Designing a minibinder against a Bacillaceae transposase family protein

The target is a transposase family protein from Bacillaceae, possibly a single domain of it: MNCTQNRKIEQVTDQTLVIGMDIAKQKHFAAMVDARGRELKKRFPVFQSRAGFEQFYALIQEAMREFGKTEVIVGIEPTGHYWLNLAYFLEEKGIPLVMVNPMHVKRSKELDDNLPTKHDAKDALVIARLVKDGRFSYPPAFSTRWKRNCGQEARFESH

The starting design is a minibinder of 81 residues: EDELYFSDEELEEIYEYVYEYAKDRGEFDFDEEDLTEEANEEIEQFYADLRRLYAKGYAVKKKSGNSNLKEEFKKILEKLQ

Computed backbone of the complex, before any changes:
């Protein structure tokens, strides 16, 4: 059972750096917004490599300092498998990753733009704004126990 | 140095095993156009199983190196029941 939207909205505060990511095979695209959905910097690529992920992590830390954020949340649309290496990397860094319903992404793009636009950068921003609005679900941690409690940290169990 | 946890081929194998597992049990057959609250929970479970297989598989990969991961994926997936 997923947390209610009201409790999810409470997870995003003025102290939260909200990131939406458009997942791709070789190059993801990231958008950063504040709790009001205001884009904080130009959207940027995140390459599918260790170096690309480390650069992404560095950019997150820089943005947190620049914009005075103490928390971060990353949202993705979980289609295919190209997100798995990134998700595991983020978990190792202690950065929460949440999943956005693909139908909500599709409908938000249609409502936000009655005409077709470029997809990669637009999709990342749509995803970030859905996360800011609490329109996401918490996946279980990669650890051994698949427990999911709203507002509680999943625990690593024995091997 | 620039090595990710799994190659693209290994990720495709993980995805395919979980997908075929779900289809074989008749528990999962989604279409993006048919997203409902019930379908969304099945999609979330599918991606949870992906994460579970990924994590257990990576633990095995680290322990055993790049030995026969296909056989290990099958064993891990059978234990998810």
């Amino acid at each position: 059972m997923n947390c209610t939207q009201n409790r999810k909205i409470e997870q995003v505060t003025d102290q939260t750096l909200v990131i939406g990511m458009d997942i791709a095979k070789q190059k993801h695209f990231a958008a950063m917004v504040d709790a009001r959905g205001r884009e904080l910097k130009k959207r940027f690529p995140v390459f599918q490599s260790r170096a690309g992920f480390e650069q992404f992590y560095a950019l997150i830390q820089e943005a947190m300092r620049e914009f005075g954020k103490t928390e971060v949340i990353v949202g993705i649309e979980p289609t295919g498998h190209y997100w798995l290496n990134l998700a595991y990397f983020l978990e190792e860094k202690g950065i929460p990753l949440v999943m956005v319903n693909p139908m909500h992404v599709k409908r938000s793009k249609e409502l936000d733009d009655n005409l077709p636009t470029k997809h990669d950068a637009k999709d990342a921003l749509v995803i970030a704004r859905l996360v800011k609005d609490g329109r996401f679900s918490y996946p279980p941690a990669f650890s051994t126990r698949w427990k999911r409690n709203c507002g509680q940290e999943a625990r690593f169990e024995s091997h | 140095e620039d090595e990710l946890y799994f190659s693209d081929e290994e990720l495709e194998e993980i995805y395919e095993y979980v997908y075929e597992y779900a289809k074989d049990r008749g528990e999962f057959d989604f279409d993006e156009e048919d997203l409902t609250e019930e379908a969304n929970e099945e999609i979330e479970q599918f991606y949870a199983d992906l994460r579970r297989l990924y994590a257990k598989g990576y633990a095995v990969k680290k322990k055993s190196g790049n030995s026969n991961l296909k056989e290990e994926f099958k064993k891990i997936l059978e234990k998810l029941q």

All structures and outcomes described here are computed, and none is measured in an experiment.

In the binder's opening loop, L4 lies against target F53 and N85, while Y5 hydrogen bonds to target R50 and E92. Helix 1 rests on target H81. Helix 2 sets Y47, R51 and Y54 along a largely hydrophobic target surface that includes P78, W83, L84 and Y88.

Each step mutates the parent sequence, meaning the best design so far, and is compared with it. Mutations always refer to the binder, and because they come in groups, an outcome belongs to the whole group.

Step 1. Problem: What follows from A48W, R51V and Y58W, all in helix 2? Solution: The variant ranks far lower and cannot be placed reliably on the target. In the parent sequence, R51 lies against target W83 and forms a salt bridge with target E91, and valine has neither its reach nor its charge. The tryptophans may also crowd target P140 and Y88, which A48 and Y58 touch.

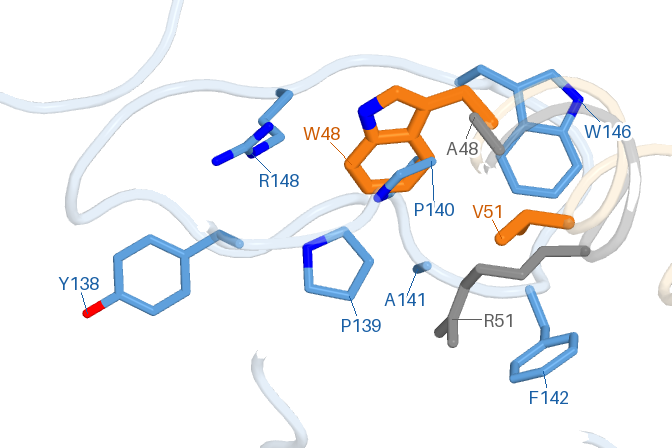
R51V and A48W laid onto the parent pose near target P139, P140 and F142, with old side chains gray, new ones orange and target residues blue. Each close-up shows one of several predicted models, with close polar atoms joined by dashes; the text counts only contacts that most of the models share.

Step 2. Problem: How does the design fare with L11Y, E44I and K56G? Solution: It is a far poorer predicted binder, with no dependable pose. Tyrosine may be too large for the place L11 fills beside target H81 and L84, and isoleucine cannot keep E44's hydrogen bond to target S137. K56 has no lasting contact, but glycine could loosen helix 2.

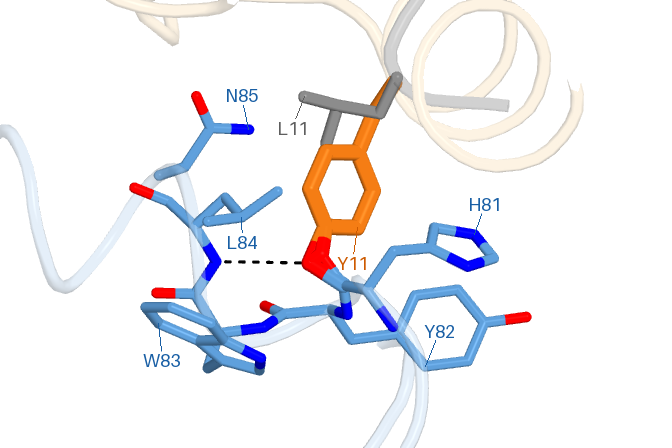
L11Y beside target H81, Y82 and L84.

Step 3. Problem: Where do L11Q, Y47F, A48G and Y54I leave the design? Solution: It ranks far lower, and its placement is uncertain. The mutations remove the hydroxyls through which Y47 bonds to the target P78 backbone and Y54 to target N85. Polar Q11 and flexible G48 may weaken packing as well.

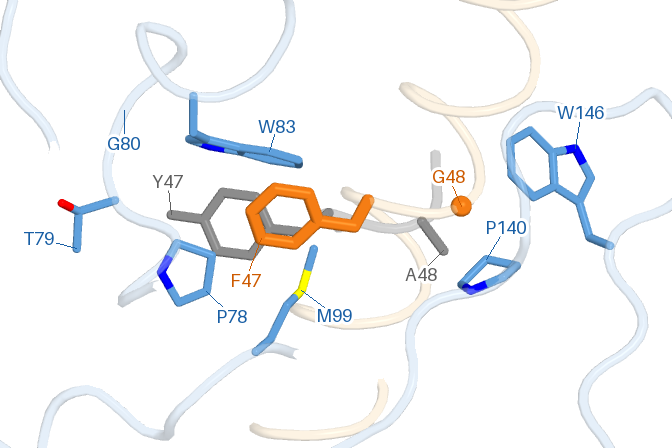
Y47F and A48G laid onto the parent pose near target P78, W83 and P140.

Step 4. Problem: What is the effect of L4F, L11W, E44M and Y47M? Solution: This variant ranks far lower. With no trustworthy pose, the cause is open: larger rings might fit badly where L4 meets target F53 and L11 meets target H81, and the methionines give up hydrogen bonds to target S137 and P78.

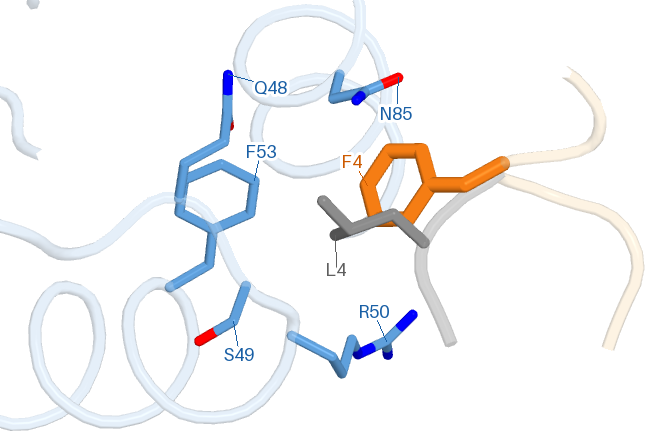
L4F among target Q48, S49, R50, F53 and N85.

Step 5. Problem: How do D2N, A48S, R51F and A55K change the ranking? Solution: The design ranks higher and becomes the parent sequence. F51 gives up arginine's salt bridge but nestles among target W83, L84, A87, Y88 and F142. K55, one helical turn along, takes over the pairing with target E91. Sharing the work between a hydrophobic ring and a separate charge plausibly suits this patch. S48 adds a hydrogen bond to the target A141 backbone, while N2 keeps the bond to target A51 but not to R50.

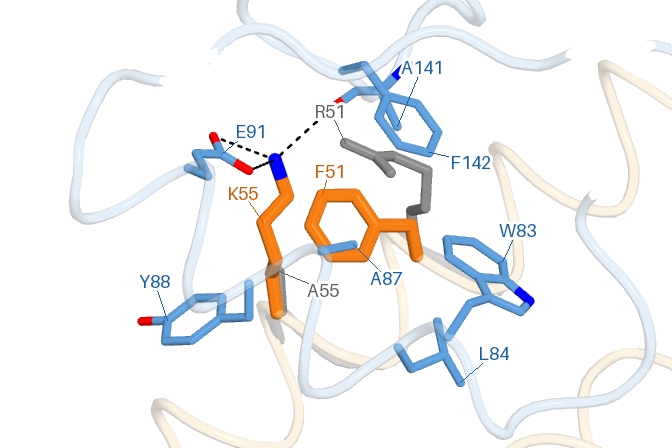
R51F and A55K with target W83, L84, Y88, E91 and F142.

Step 6. Problem: What happens with T36E, E37V and F51H? Solution: The result is a far poorer predicted binder without a reliable pose. Histidine is more polar than F51 and probably suits the patch around target W83 less well. Valine cannot reproduce E37's hydrogen bond to target H104 or its salt bridge with target R107. T36 only grazes the target.

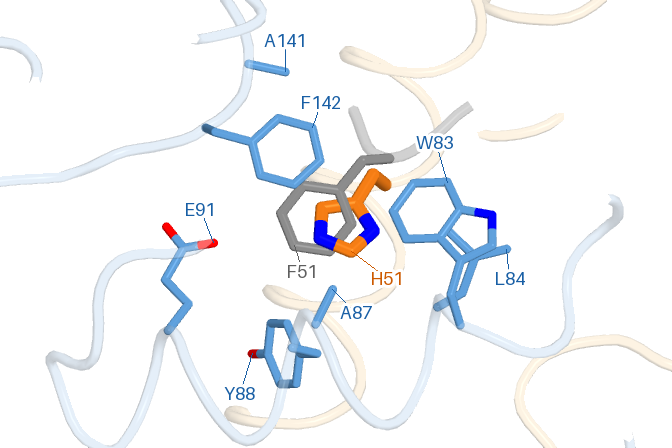
F51H laid onto the parent pose near target W83, L84 and Y88.

Step 7. Problem: How does a variant with L4I, E32Y and Y54L compare? Solution: It ranks far lower. I4 loses leucine's contacts with target Q48 and F53. L54 still meets target L84 but loses target Y88 and the hydrogen bond to target N85, and binder F51 parts from target W83. A new contact between Y32 and target P102 apparently does not compensate.

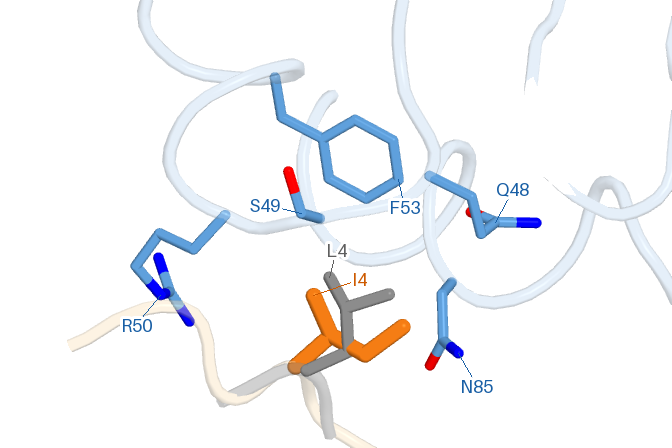
L4I beside target Q48, S49, F53 and N85.

Step 8. Problem: What comes of Y5I, L35Y and Y47V? Solution: The design ranks lower. I5 merely brushes target N85, whereas tyrosine lies against target Y88 and F89 and bonds to R50 and E92. That seems the likeliest cost, since Y35 gains target P102 and V47, despite losing a hydrogen bond, keeps tyrosine's packing partners.

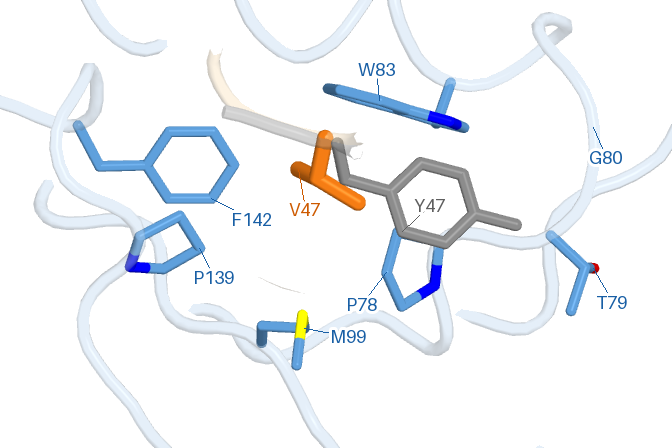
Y47V among target P78, W83, M99 and P139.

Step 9. Problem: Where does the design stand after F6L, T36L and Y47I? Solution: It ranks about level, so the parent sequence stays. L6 keeps the bond to target N85, which runs through the binder's backbone, and L36 reaches target T79. I47 trades the hydrogen bond to target P78 for added packing against target P139 and F142, suggesting that the hydroxyl is dispensable.

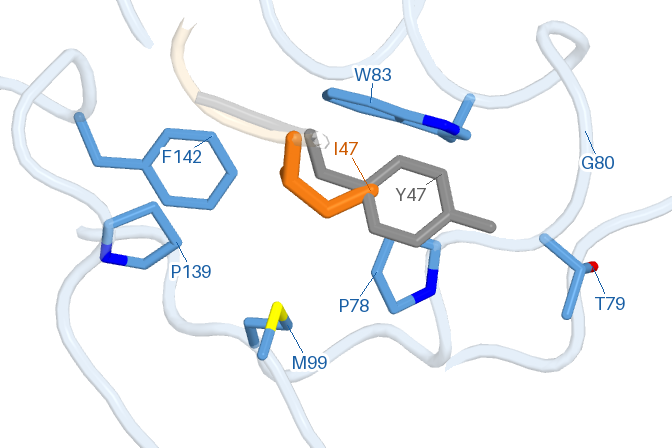
Y47I with target P78, W83, P139 and F142.

Step 10. Problem: What do L4K, Y5M, D8A and E44D do together? Solution: They make a far poorer predicted binder. Charged K4 holds none of leucine's contacts. M5 reaches target F53 but loses target Y88 and F89, along with the hydrogen bonds to target R50 and E92. D44 still bonds to target S137 and binder position 8 stays marginal, so the opening loop is the likely source of the drop.

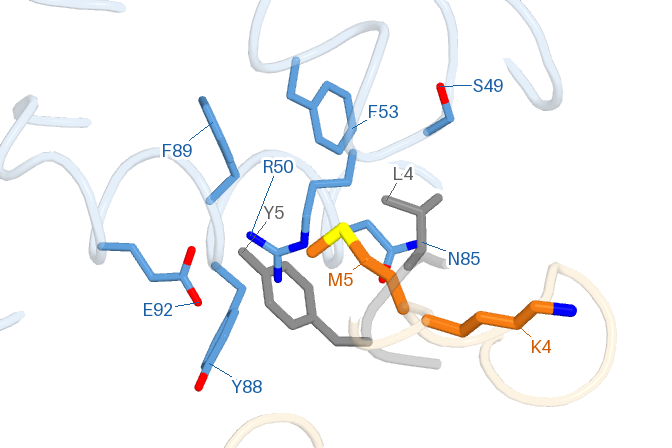
Y5M and L4K near target R50, F53, Y88 and E92.

Step 11. Problem: What results from N40Y, Y47A and L77I? Solution: This is a better predicted binder, and it becomes the parent sequence. Y40 exchanges a hydrogen bond to target N101 for packing across target P78, V100, N101 and P102. Small A47 still touches target P78 and W83. The binder shifts, perhaps helped by the space alanine frees: I77 in helix 3 and Y21 in helix 1 now meet target W146, and binder E27 forms a salt bridge with target R145.

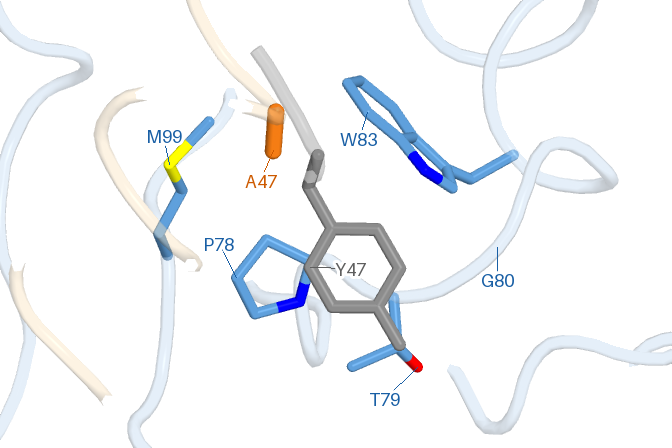
Y47A beside target P78, W83 and M99.

Step 12. Problem: How does the design respond to D8N, E13K and I43M? Solution: It ranks lower. M43 lies more fully against target P78 and T79 than isoleucine does, N8 bonds to the target K25 backbone, and K13 stays off the interface. However, binder E27 loses target R145 and I77 loses target W146, which may outweigh the local gains.

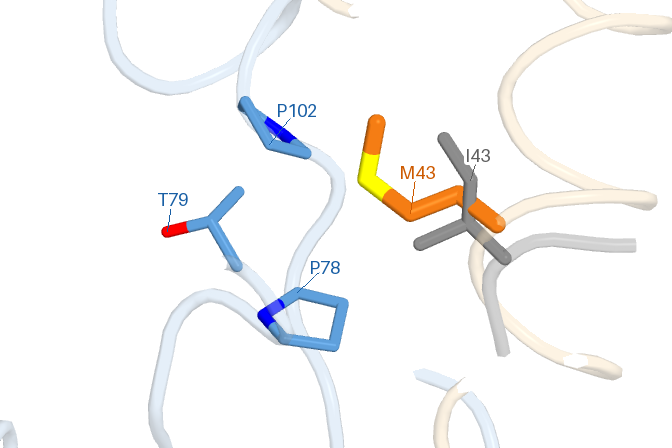
I43M with target P78, T79 and P102.

Step 13. Problem: What is the outcome of N2K, F6K and L80F? Solution: The variant ranks far lower, and its pose moves. K2 loses asparagine's hydrogen bonds to the backbone of target R50 and A51, while F80 loses leucine's hold on target F142 and W146. Both ends of the binder appear to loosen, although K6 keeps its backbone bond to target N85.

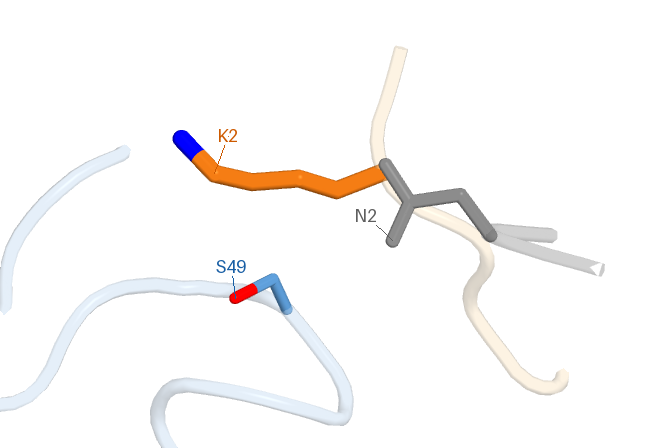
N2K near target S49, with the old binder laid onto the new pose.

Step 14. Problem: How do E44R, F51Y and Y54N in helix 2 fare? Solution: The design ranks far lower, and no credible pose emerges. R44 reverses the charge of a side chain that bonds to target S137, Y51 brings a hydroxyl to a mostly hydrophobic site, and N54 lacks the ring that covers target L84 and Y88. Any of these could contribute.

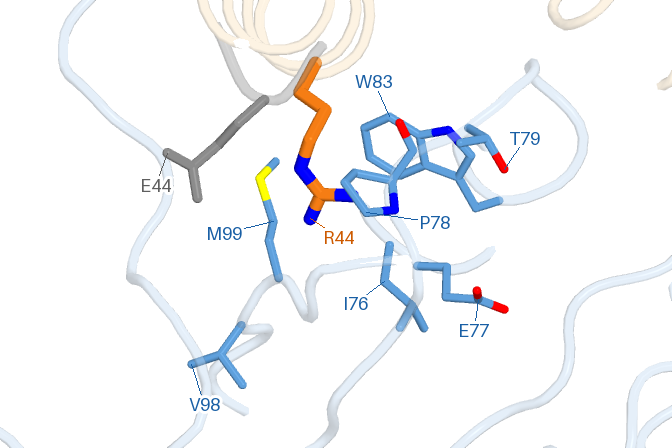
E44R laid onto the parent pose near target E77, P78, W83 and M99.

Step 15. Problem: What follows from L11S, R25T, F51M and Q81D? Solution: A far poorer predicted binder results. M51 keeps target W83 and A87 but loses L84, Y88 and E91, and S11 also leaves target L84. T25 drops arginine's bond to the target R145 backbone, binder E27 loses its salt bridge there, and D81 no longer touches target R148. The cost is probably spread over both regions.

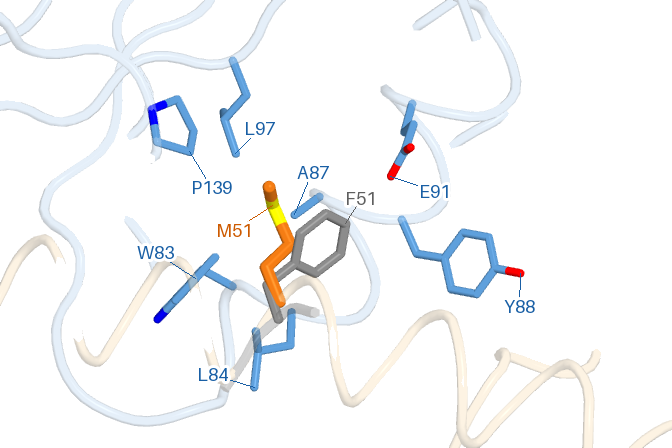
F51M among target W83, L84, A87 and Y88.

Step 16. Problem: Where do L4F, E27K and E44Y place the design? Solution: It ranks lower. F4 keeps leucine's partners, and Y44 spreads over target M99 and S137 through P140. K27, however, replaces the negative partner of target R145 with a like charge and loses contact, while binder Y21 leaves target W146. These losses may matter more than the added packing.

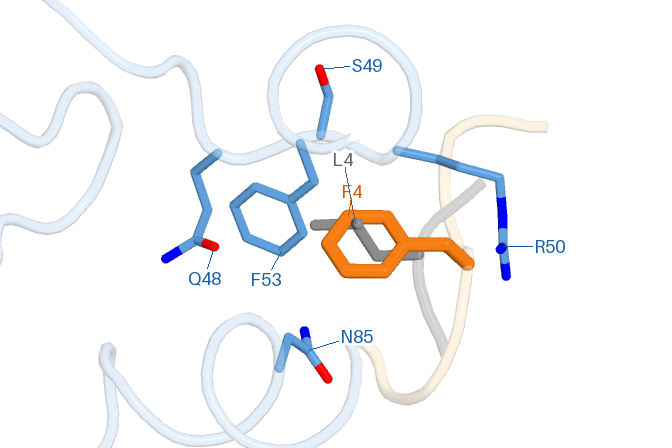
L4F against target Q48, R50, F53 and N85.

Step 17. Problem: What happens with Y5E, E12K, E37N and K55F? Solution: The variant ranks far lower and has no convincing placement. E5 removes the ring lying on target Y88 and F89 and may repel target E92, while F55 cannot form lysine's salt bridge with target E91. N37 shortens a side chain that bonds to target N101 and H104, whereas E12 has little contact to lose.

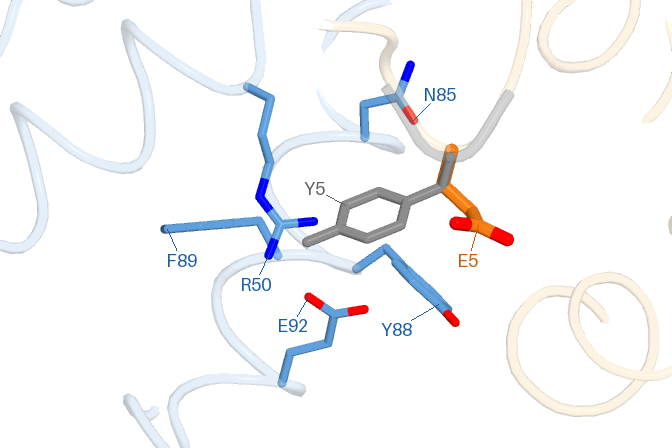
Y5E near target R50, Y88, F89 and E92.

Step 18. Problem: How does a variant with E1I, Y54L and I77F compare? Solution: It is a poorer predicted binder. L54 retains target L84 and Y88 but cannot hydrogen bond to target N85. F77 loses target W146, possibly because its ring fits less well, and binder Y21 loses it too. Binder position 1 has little or no contact either way.

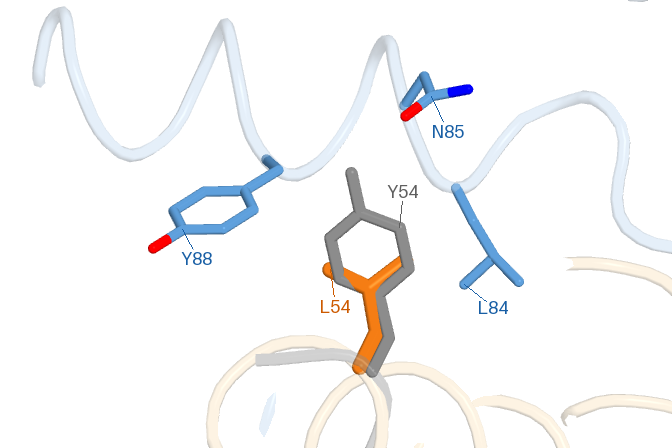
Y54L beside target L84, N85 and Y88.

The best design overall comes from step 11 and ranks far higher than the start. It carries D2N, N40Y, Y47A, A48S, R51F, A55K and L77I: ENELYFSDEELEEIYEYVYEYAKDRGEFDFDEEDLTEEAYEEIEQFASDLFRLYKKGYAVKKKSGNSNLKEEFKKIIEKLQ

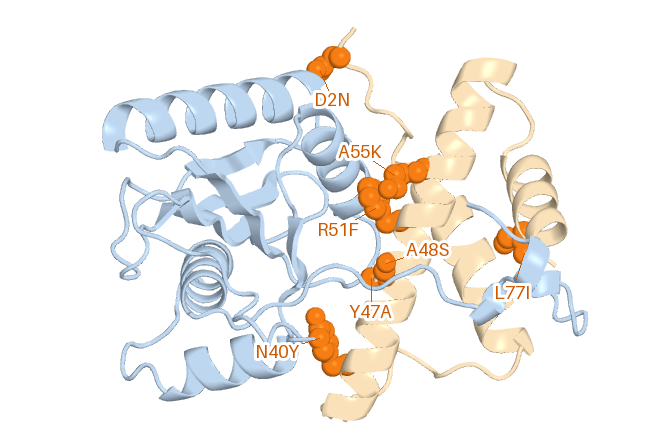
The final complex, with the target pale blue, the binder pale orange and side chains that differ from the start as orange spheres.

The predictions favor a binder whose helix 2 covers target W83, L84 and Y88 with phenylalanine at 51 and tyrosine at 54, the latter also bonding to target N85. Lysine at 55 supplies a charge for target E91. Binder position 47 needs no ring or hydroxyl, and alanine serves there alongside tyrosine at 40.

On one flank, the favored opening loop has asparagine at 2 to bond to the target backbone, leucine at 4 against target F53, and tyrosine at 5 bridging target R50 and E92. On the other, binder Y21, I77 and L80 give target W146 hydrophobic partners, and acidic E27 pairs with target R145.

Although the mutations are never isolated, the predictions argue against charged residues at binder positions 4 and 5, lysine at 27, phenylalanine at 77 or 80, and replacing L11, E44, F51 or Y54. They also favor keeping the contacts with target R145 and W146 over gaining extra packing elsewhere.